# Side-chain swaps in a minibinder against a Ferrimonas phasin

The starting design is a 66-residue minibinder whose three helices rest against a mostly helical surface of a phasin protein from Ferrimonas.

Target: MLNDMKQQFEDGLQRTIDNQVKLSEMNIKFATEAASRNSDYLTDIVKSSTEASKSLAECKTPMQLLDKQTELATELRTKAEAYVKANVDALTSFTQSLSDLSTAAWQVPAAPAAPRRKTKGAE

Starting design: SKAADAAFVLRLRVGIMLAQGKRDEAERLLEHQQRINRDYLREHPDDEEVRAYLATIEELLRIVRS

Backbone model:
Amino acid sequence: MLNDMKQQFEDGLQRTIDNQVKLSEMNIKFATEAASRNSDYLTDIVKSSTEASKSLAECKTPMQLLDKQTELATELRTKAEAYVKANVDALTSFTQSLSDLSTAAWQVPAAPAAPRRKTKGAE
Amino acid sequence: SKAADAAFVLRLRVGIMLAQGKRDEAERLLEHQQRINRDYLREHPDDEEVRAYLATIEELLRIVRS
Repeated sequence: MLNDMKQQFEDGLQRTIDNQVKLSEMNIKFATEAASRNSDYLTDIVKSSTEASKSLAECKTPMQLLDKQTELATELRTKAEAYVKANVDALTSFTQSLSDLSTAAWQVPAAPAAPRRKTKGAE
Repeated sequence: SKAADAAFVLRLRVGIMLAQGKRDEAERLLEHQQRINRDYLREHPDDEEVRAYLATIEELLRIVRS
């Protein structure tokens, strides 16, 4: 009886710790990958803008300037759409992982309903 | 529109240059585009698209020079 209750408490405590570690790992992974996507996106934006500078320096009319900058705007819009999609996909995956962790936590074994000579009420 | 797209890109390019500490380069870019658009508008005063773009150039020049 007393040993059964102690074991159930220790199992519950360990499961709680394991869930907190898993949650922390998921948060760190999500944040790290988000920071990497942001850095890559900003670097790509700067690279595209810098590469356009040579083409713009050759322009002699406002129409050439508008055309070239419109082309860059289209390229940047495509990159922004891809970045937004990547962020949405990552958030969807993170939300799914949270849901999976929550579902697993709800399935934690309950304590025994009545005293028995058996010593297990969890697991 | 082309003018709205070009204005967005110009603001972005100037913003990047300012963040990199390239204020003089940003000013030279804006002065180059200002000259081209002003010269064109002398011969085409009714071109509203170019006039709107020039207004953006001049707004950004005020920011860069402040």

Binder helix 1 lies across the target's helices, forming salt bridges with target D67 and R77. Helix 2 covers the loop around target P62, and helix 3 meets target L66 and Q69.

All structures and effects on binding here are computed estimates, not measurements. Each variant is made from the parent sequence, the best design so far, and compared with it.

## I16L

Binder I16, on helix 1, rests on target V46. Would I16L help or hurt?

Result: Neither, by prediction, so the parent sequence stays. Leucine keeps that contact, suggesting either hydrophobic shape fits.

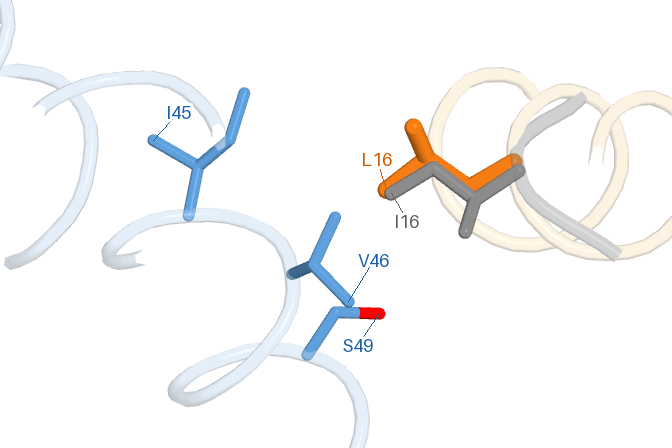
I16L beside target V46, with the old side chain gray, the new one orange and target residues blue. Throughout, dashed lines are the polar contacts of just the one model drawn; a bond that most other predictions lack is treated as absent in the text.

## R13I

Binder R13, on helix 1, hydrogen-bonds to target S53 and touches L56. Does predicted binding rise after R13I?

Result: Yes, sharply, and the swap is kept. Isoleucine meets target L72, while binder H32 gains a hydrogen bond to the target's A57 backbone. A compact hydrophobic group probably suits this leucine-lined patch better than a long, charged one.

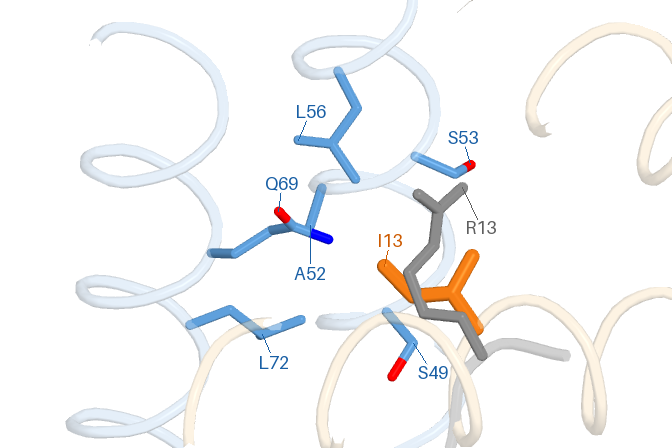
R13I among target S53, L56 and L72.

## V9I, Q33F and I36Y

Binder V9 touches target Q69, L72 and A73; on helix 2, Q33 meets target L65 and I36 covers target K60, T61, P62 and L65. Do V9I, Q33F and I36Y disrupt association?

Result: Yes, modelled association weakens, and all are dropped. Binder I9 keeps its partners, F33 adds target L56 and Y36 adds target C59, so the contacts do not explain the decline.

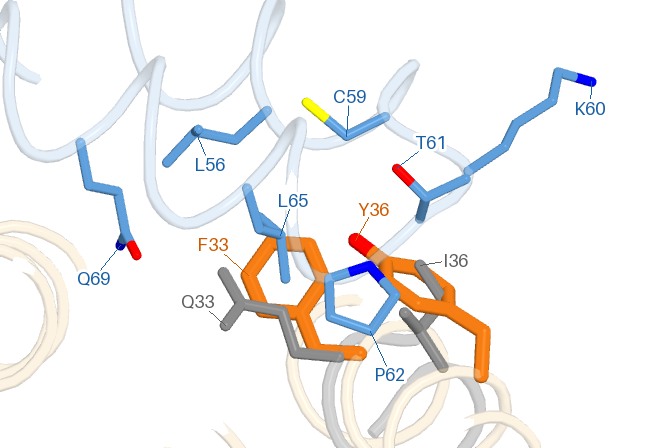
I36Y and Q33F near target L56, C59 and L65.

## A6F and I16M

On helix 1, binder A6 sits against target L66 and Q69, and I16 against target V46. Do A6F and I16M make a better binder?

Result: No, a far poorer one is predicted, with no reliable placement on the target. Phenylalanine may overfill alanine's space, though neither swap is tested alone.

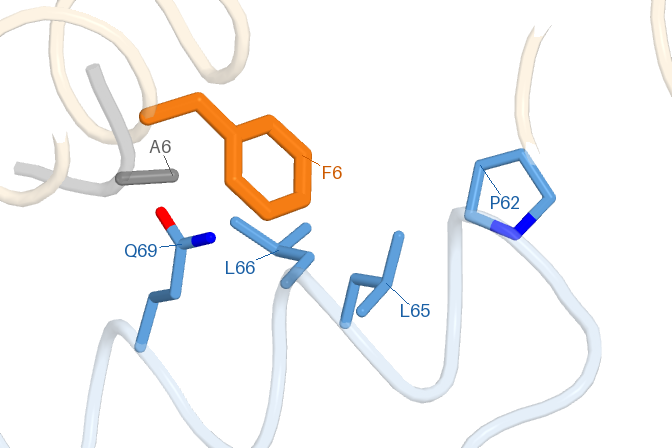
A6F beside target L66 and Q69.

## L29I, Q33Y and N37I

Along binder helix 2, L29 grazes target S53 and L56, Q33 meets target L65, and N37 skims target P62 and L65. Would L29I, Q33Y and N37I help or hurt?

Result: Hurt, the prediction says. Tyrosine adds target L56 and binder I37 settles on target P62, while binder I29 only brushes target S53. No single cause stands out.

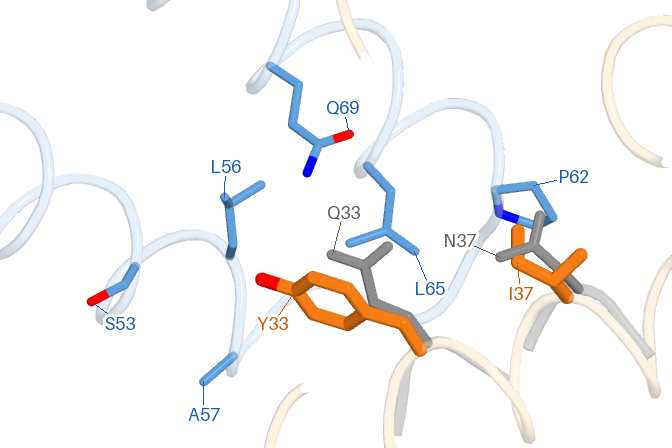
Q33Y and N37I near target L56, P62 and L65.

## F8Y and I36F

Binder F8, on helix 1, has no stable partner, while I36 covers the target loop and L65. Does predicted binding rise after F8Y and I36F?

Result: No, it falls steeply. Tyrosine grazes target L76, phenylalanine loses target L65, and binder H32 lets go of target A57. A ring at position 36 may displace helix 2, but F8Y could contribute.

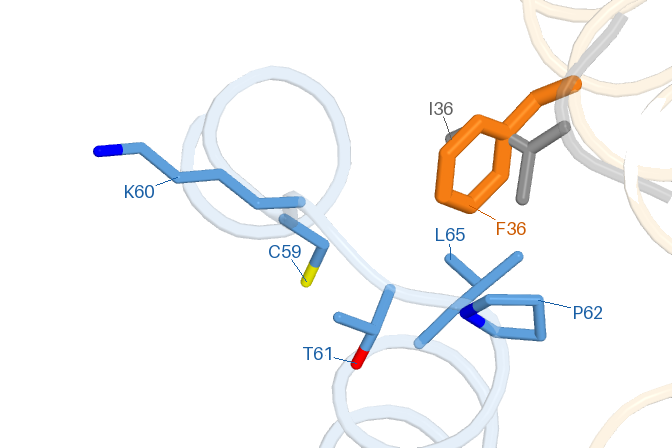
I36F by target K60, T61, P62 and L65.

## Q20I

Binder Q20, on helix 1, lightly touches target V46. Does Q20I disrupt association?

Result: Yes, computed association suffers. Isoleucine finds no lasting contact, perhaps leaving a greasy group exposed to water.

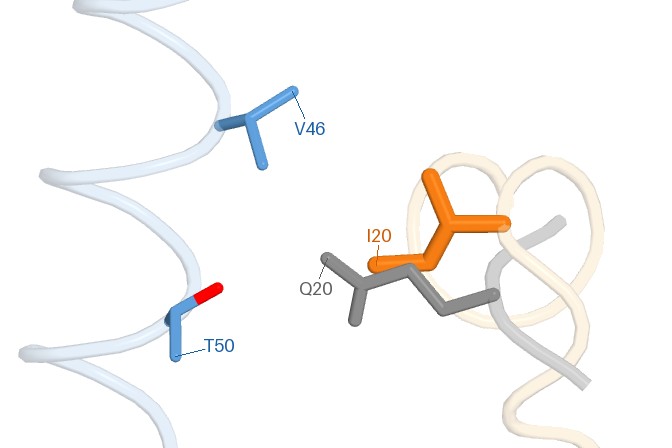
Q20I near target V46 and T50.

## K2R and Q33M

In the parent sequence, binder K2 only skims target L66 and T70, and Q33 rests on target L65. Is the variant with K2R and Q33M a better binder?

Result: Yes, it is predicted to be, and both swaps carry forward. Arginine lies against target L66 and forms a salt bridge with D67; methionine spans target L56 and L65. Charge pairing, flexible hydrophobic packing or both may be responsible.

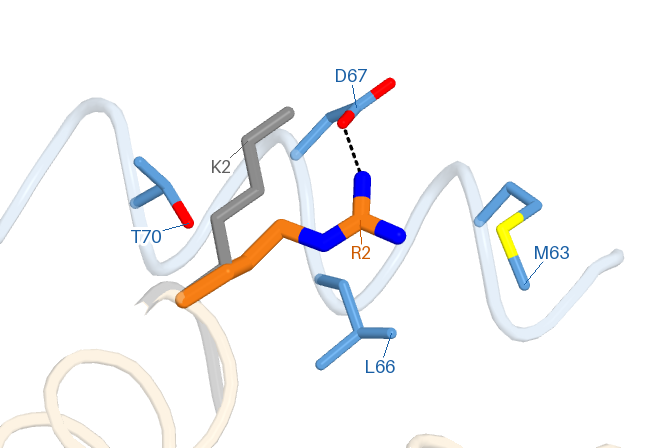
K2R beside target L66 and D67.

## L10D and I13H

On helix 1, binder L10 contacts target Q69, and I13 contacts target S49, S53 and L72. Would L10D and I13H help or hurt?

Result: They are expected to hurt. Aspartate hydrogen-bonds to target Q69 and histidine to target S49 and S53, but histidine misses L72. The new bonds probably fail to repay the cost of stripping water from polar groups.

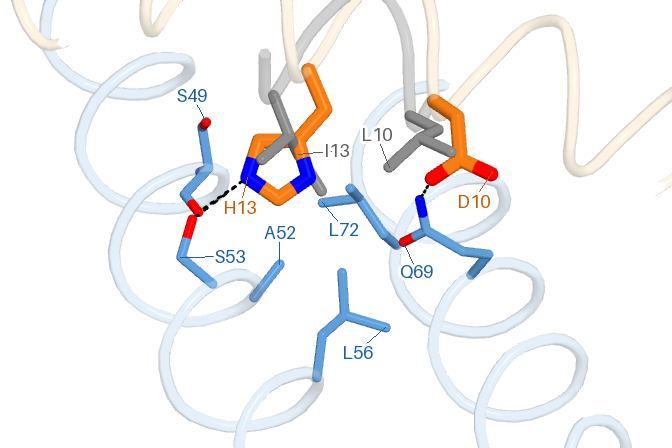
I13H and L10D among target S49, S53 and Q69.

## L12V

Binder L12, on helix 1, brushes target I45, S49 and L76. Does predicted binding rise after L12V?

Result: No, it stays flat, and L12 remains. Valine still grazes target S49 and L76, so little seems lost.

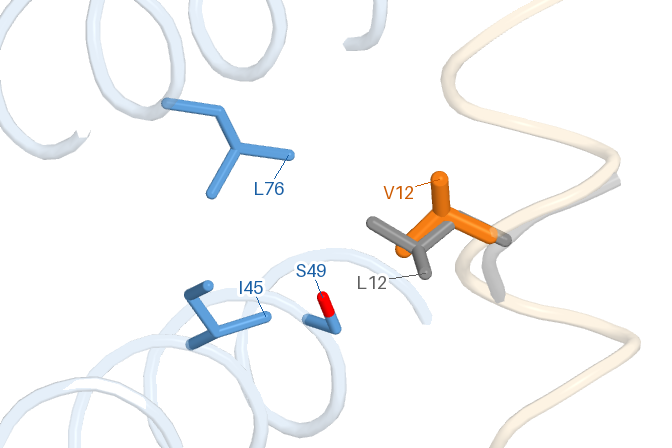
L12V near target I45, S49 and L76.

## D5G and M33Q

Binder D5 touches target A73 and pairs with R77, while binder M33 spans target L56 and L65. Do D5G and M33Q disrupt association?

Result: Yes, modelled association declines. Glycine gives up both contacts, and glutamine retains only target L65. Either loss could matter, and glycine may also loosen helix 1.

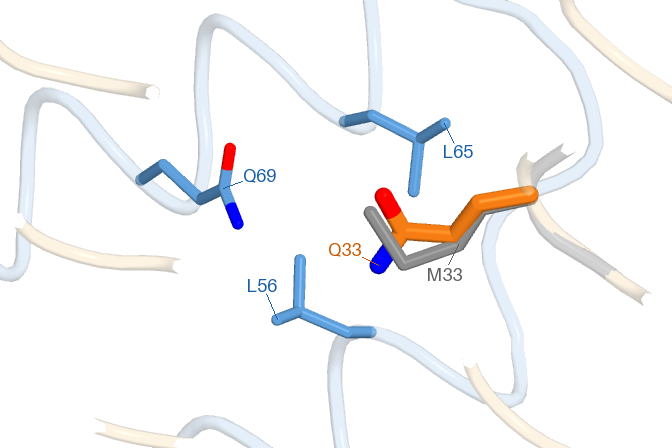
M33Q beside target L56 and L65.

## V9A

Binder V9 nestles among target Q69, L72 and A73. Does V9A make a better binder than the parent sequence?

Result: No, they are predicted to be on par, so V9 stays. Alanine loses target A73 and binder Y53 loses its hydrogen bond, but binder L12 gains target L76, possibly compensating.

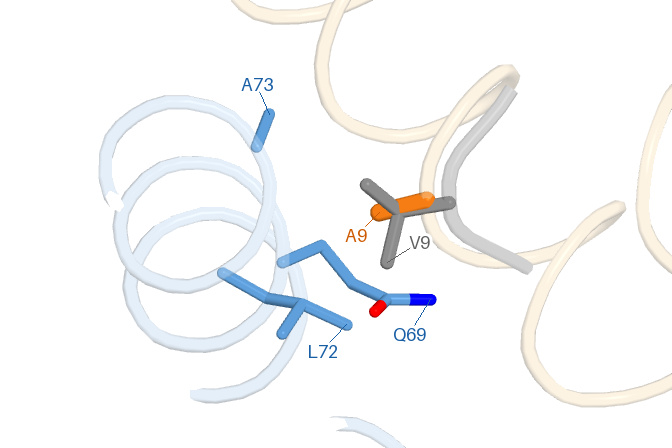
V9A among target Q69, L72 and A73.

## L29Y and I36Y

Binder L29 now lies against target L56 and A57, and I36 against the target loop and L65. Would L29Y and I36Y help or hurt?

Result: Hurt badly, by prediction, and no trustworthy bound arrangement emerges. Two added rings may crowd this face of helix 2.

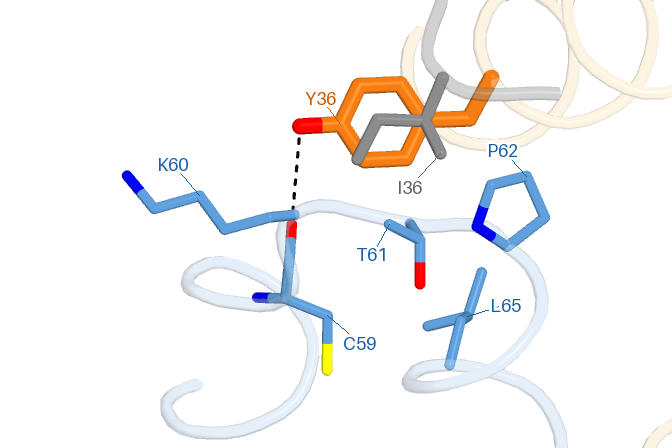
I36Y by target K60, T61, P62 and L65.

## D47Y

Binder D47, in a loop, just reaches target M63. Does predicted binding rise after D47Y?

Result: No, it holds level, and the swap is dropped. Tyrosine leans on target M63, perhaps too peripheral a contact to matter.

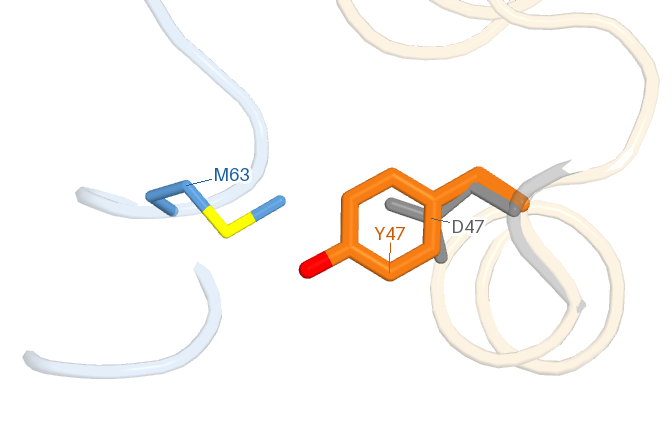
D47Y beside target M63.

## V9A, L12V and Y53N

Binder V9 touches target Q69, L72 and A73, and L12 skims target I45, S49 and L76. On helix 3, Y53 contacts target L65 and L66 and hydrogen-bonds to Q69. Do V9A, L12V and Y53N disrupt association?

Result: No, predicted association improves, and all three are kept. Alanine retains its partners, valine settles on target L76, and asparagine preserves the L66 contact and Q69 bond. Binder F8 also engages target L76, and the binder's A6 backbone bonds to target Q69. Smaller side chains may allow closer seating. V9A and L12V are each neutral alone, so the gain may come from Y53N or the combination.

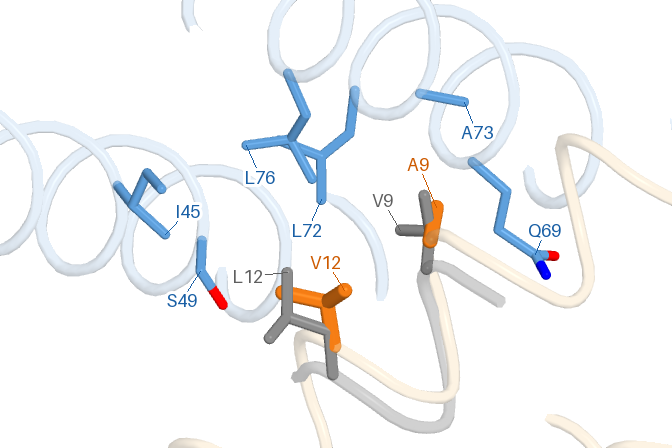
V9A and L12V near target L72, A73 and L76.

## F8I and M33V

Binder F8 rests on target L76, and M33 on target L56 and L65. Do F8I and M33V make a better binder?

Result: No, computed binding is comparable, and neither is kept. Isoleucine loses target L76 and valine loses L56, but binder I13 picks up target L56, which may offset this.

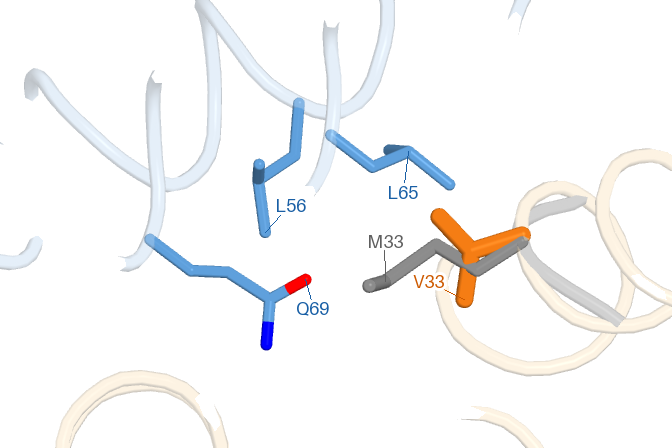
M33V beside target L56 and L65.

## D46G, N53Q and I57V

Binder N53 touches target L66 and hydrogen-bonds to Q69; binder D46, in a loop, and I57, on helix 3, lack stable target partners. Would D46G, N53Q and I57V help or hurt?

Result: Neither, as modelled, so the parent sequence stands. Glutamine keeps the bond and adds target L65, while glycine and valine remain unengaged. Loss of the binder's A6 backbone bond may cancel any gain.

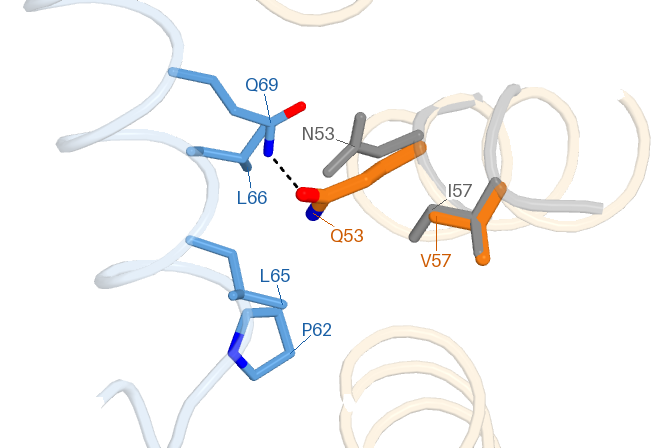
N53Q and I57V with target L65, L66 and Q69.

## What this target wants

The best design carries K2R, V9A, L12V, R13I, Q33M and Y53N, and is predicted to bind far better than the start.

Final design: SRAADAAFALRVIVGIMLAQGKRDEAERLLEHMQRINRDYLREHPDDEEVRANLATIEELLRIVRS

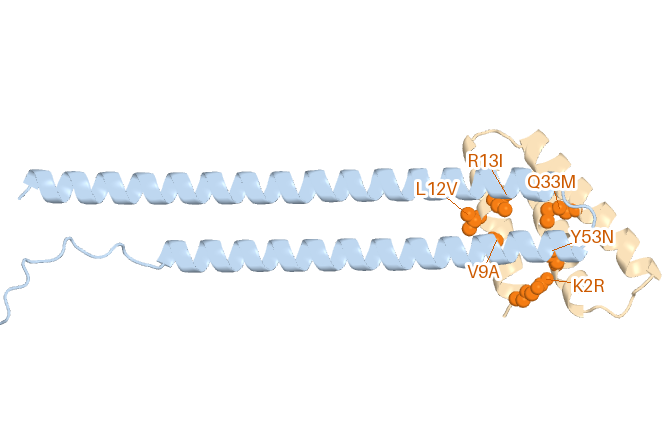
The final complex, with the target pale blue, the binder pale orange and side chains changed from the start as orange spheres.

The predictions most clearly favor a compact hydrophobic residue at binder position 13, facing target L72. They also favor combinations with arginine at 2 and aspartate at 5 opposite target D67 and R77, methionine at 33 across target L56 and L65, and isoleucine at 36 on the target loop. Small side chains at binder positions 6, 9 and 12 work well together with an amide at 53 that hydrogen-bonds to target Q69.

The predictions disfavor isoleucine at binder position 20. They also caution against aromatic rings at 6, 29, 33 and 36, polar residues at 10 and 13, and glycine at 5, although that evidence comes mostly from combined swaps. Added bulk or extra hydrogen bonds do not reliably improve predicted binding to this surface.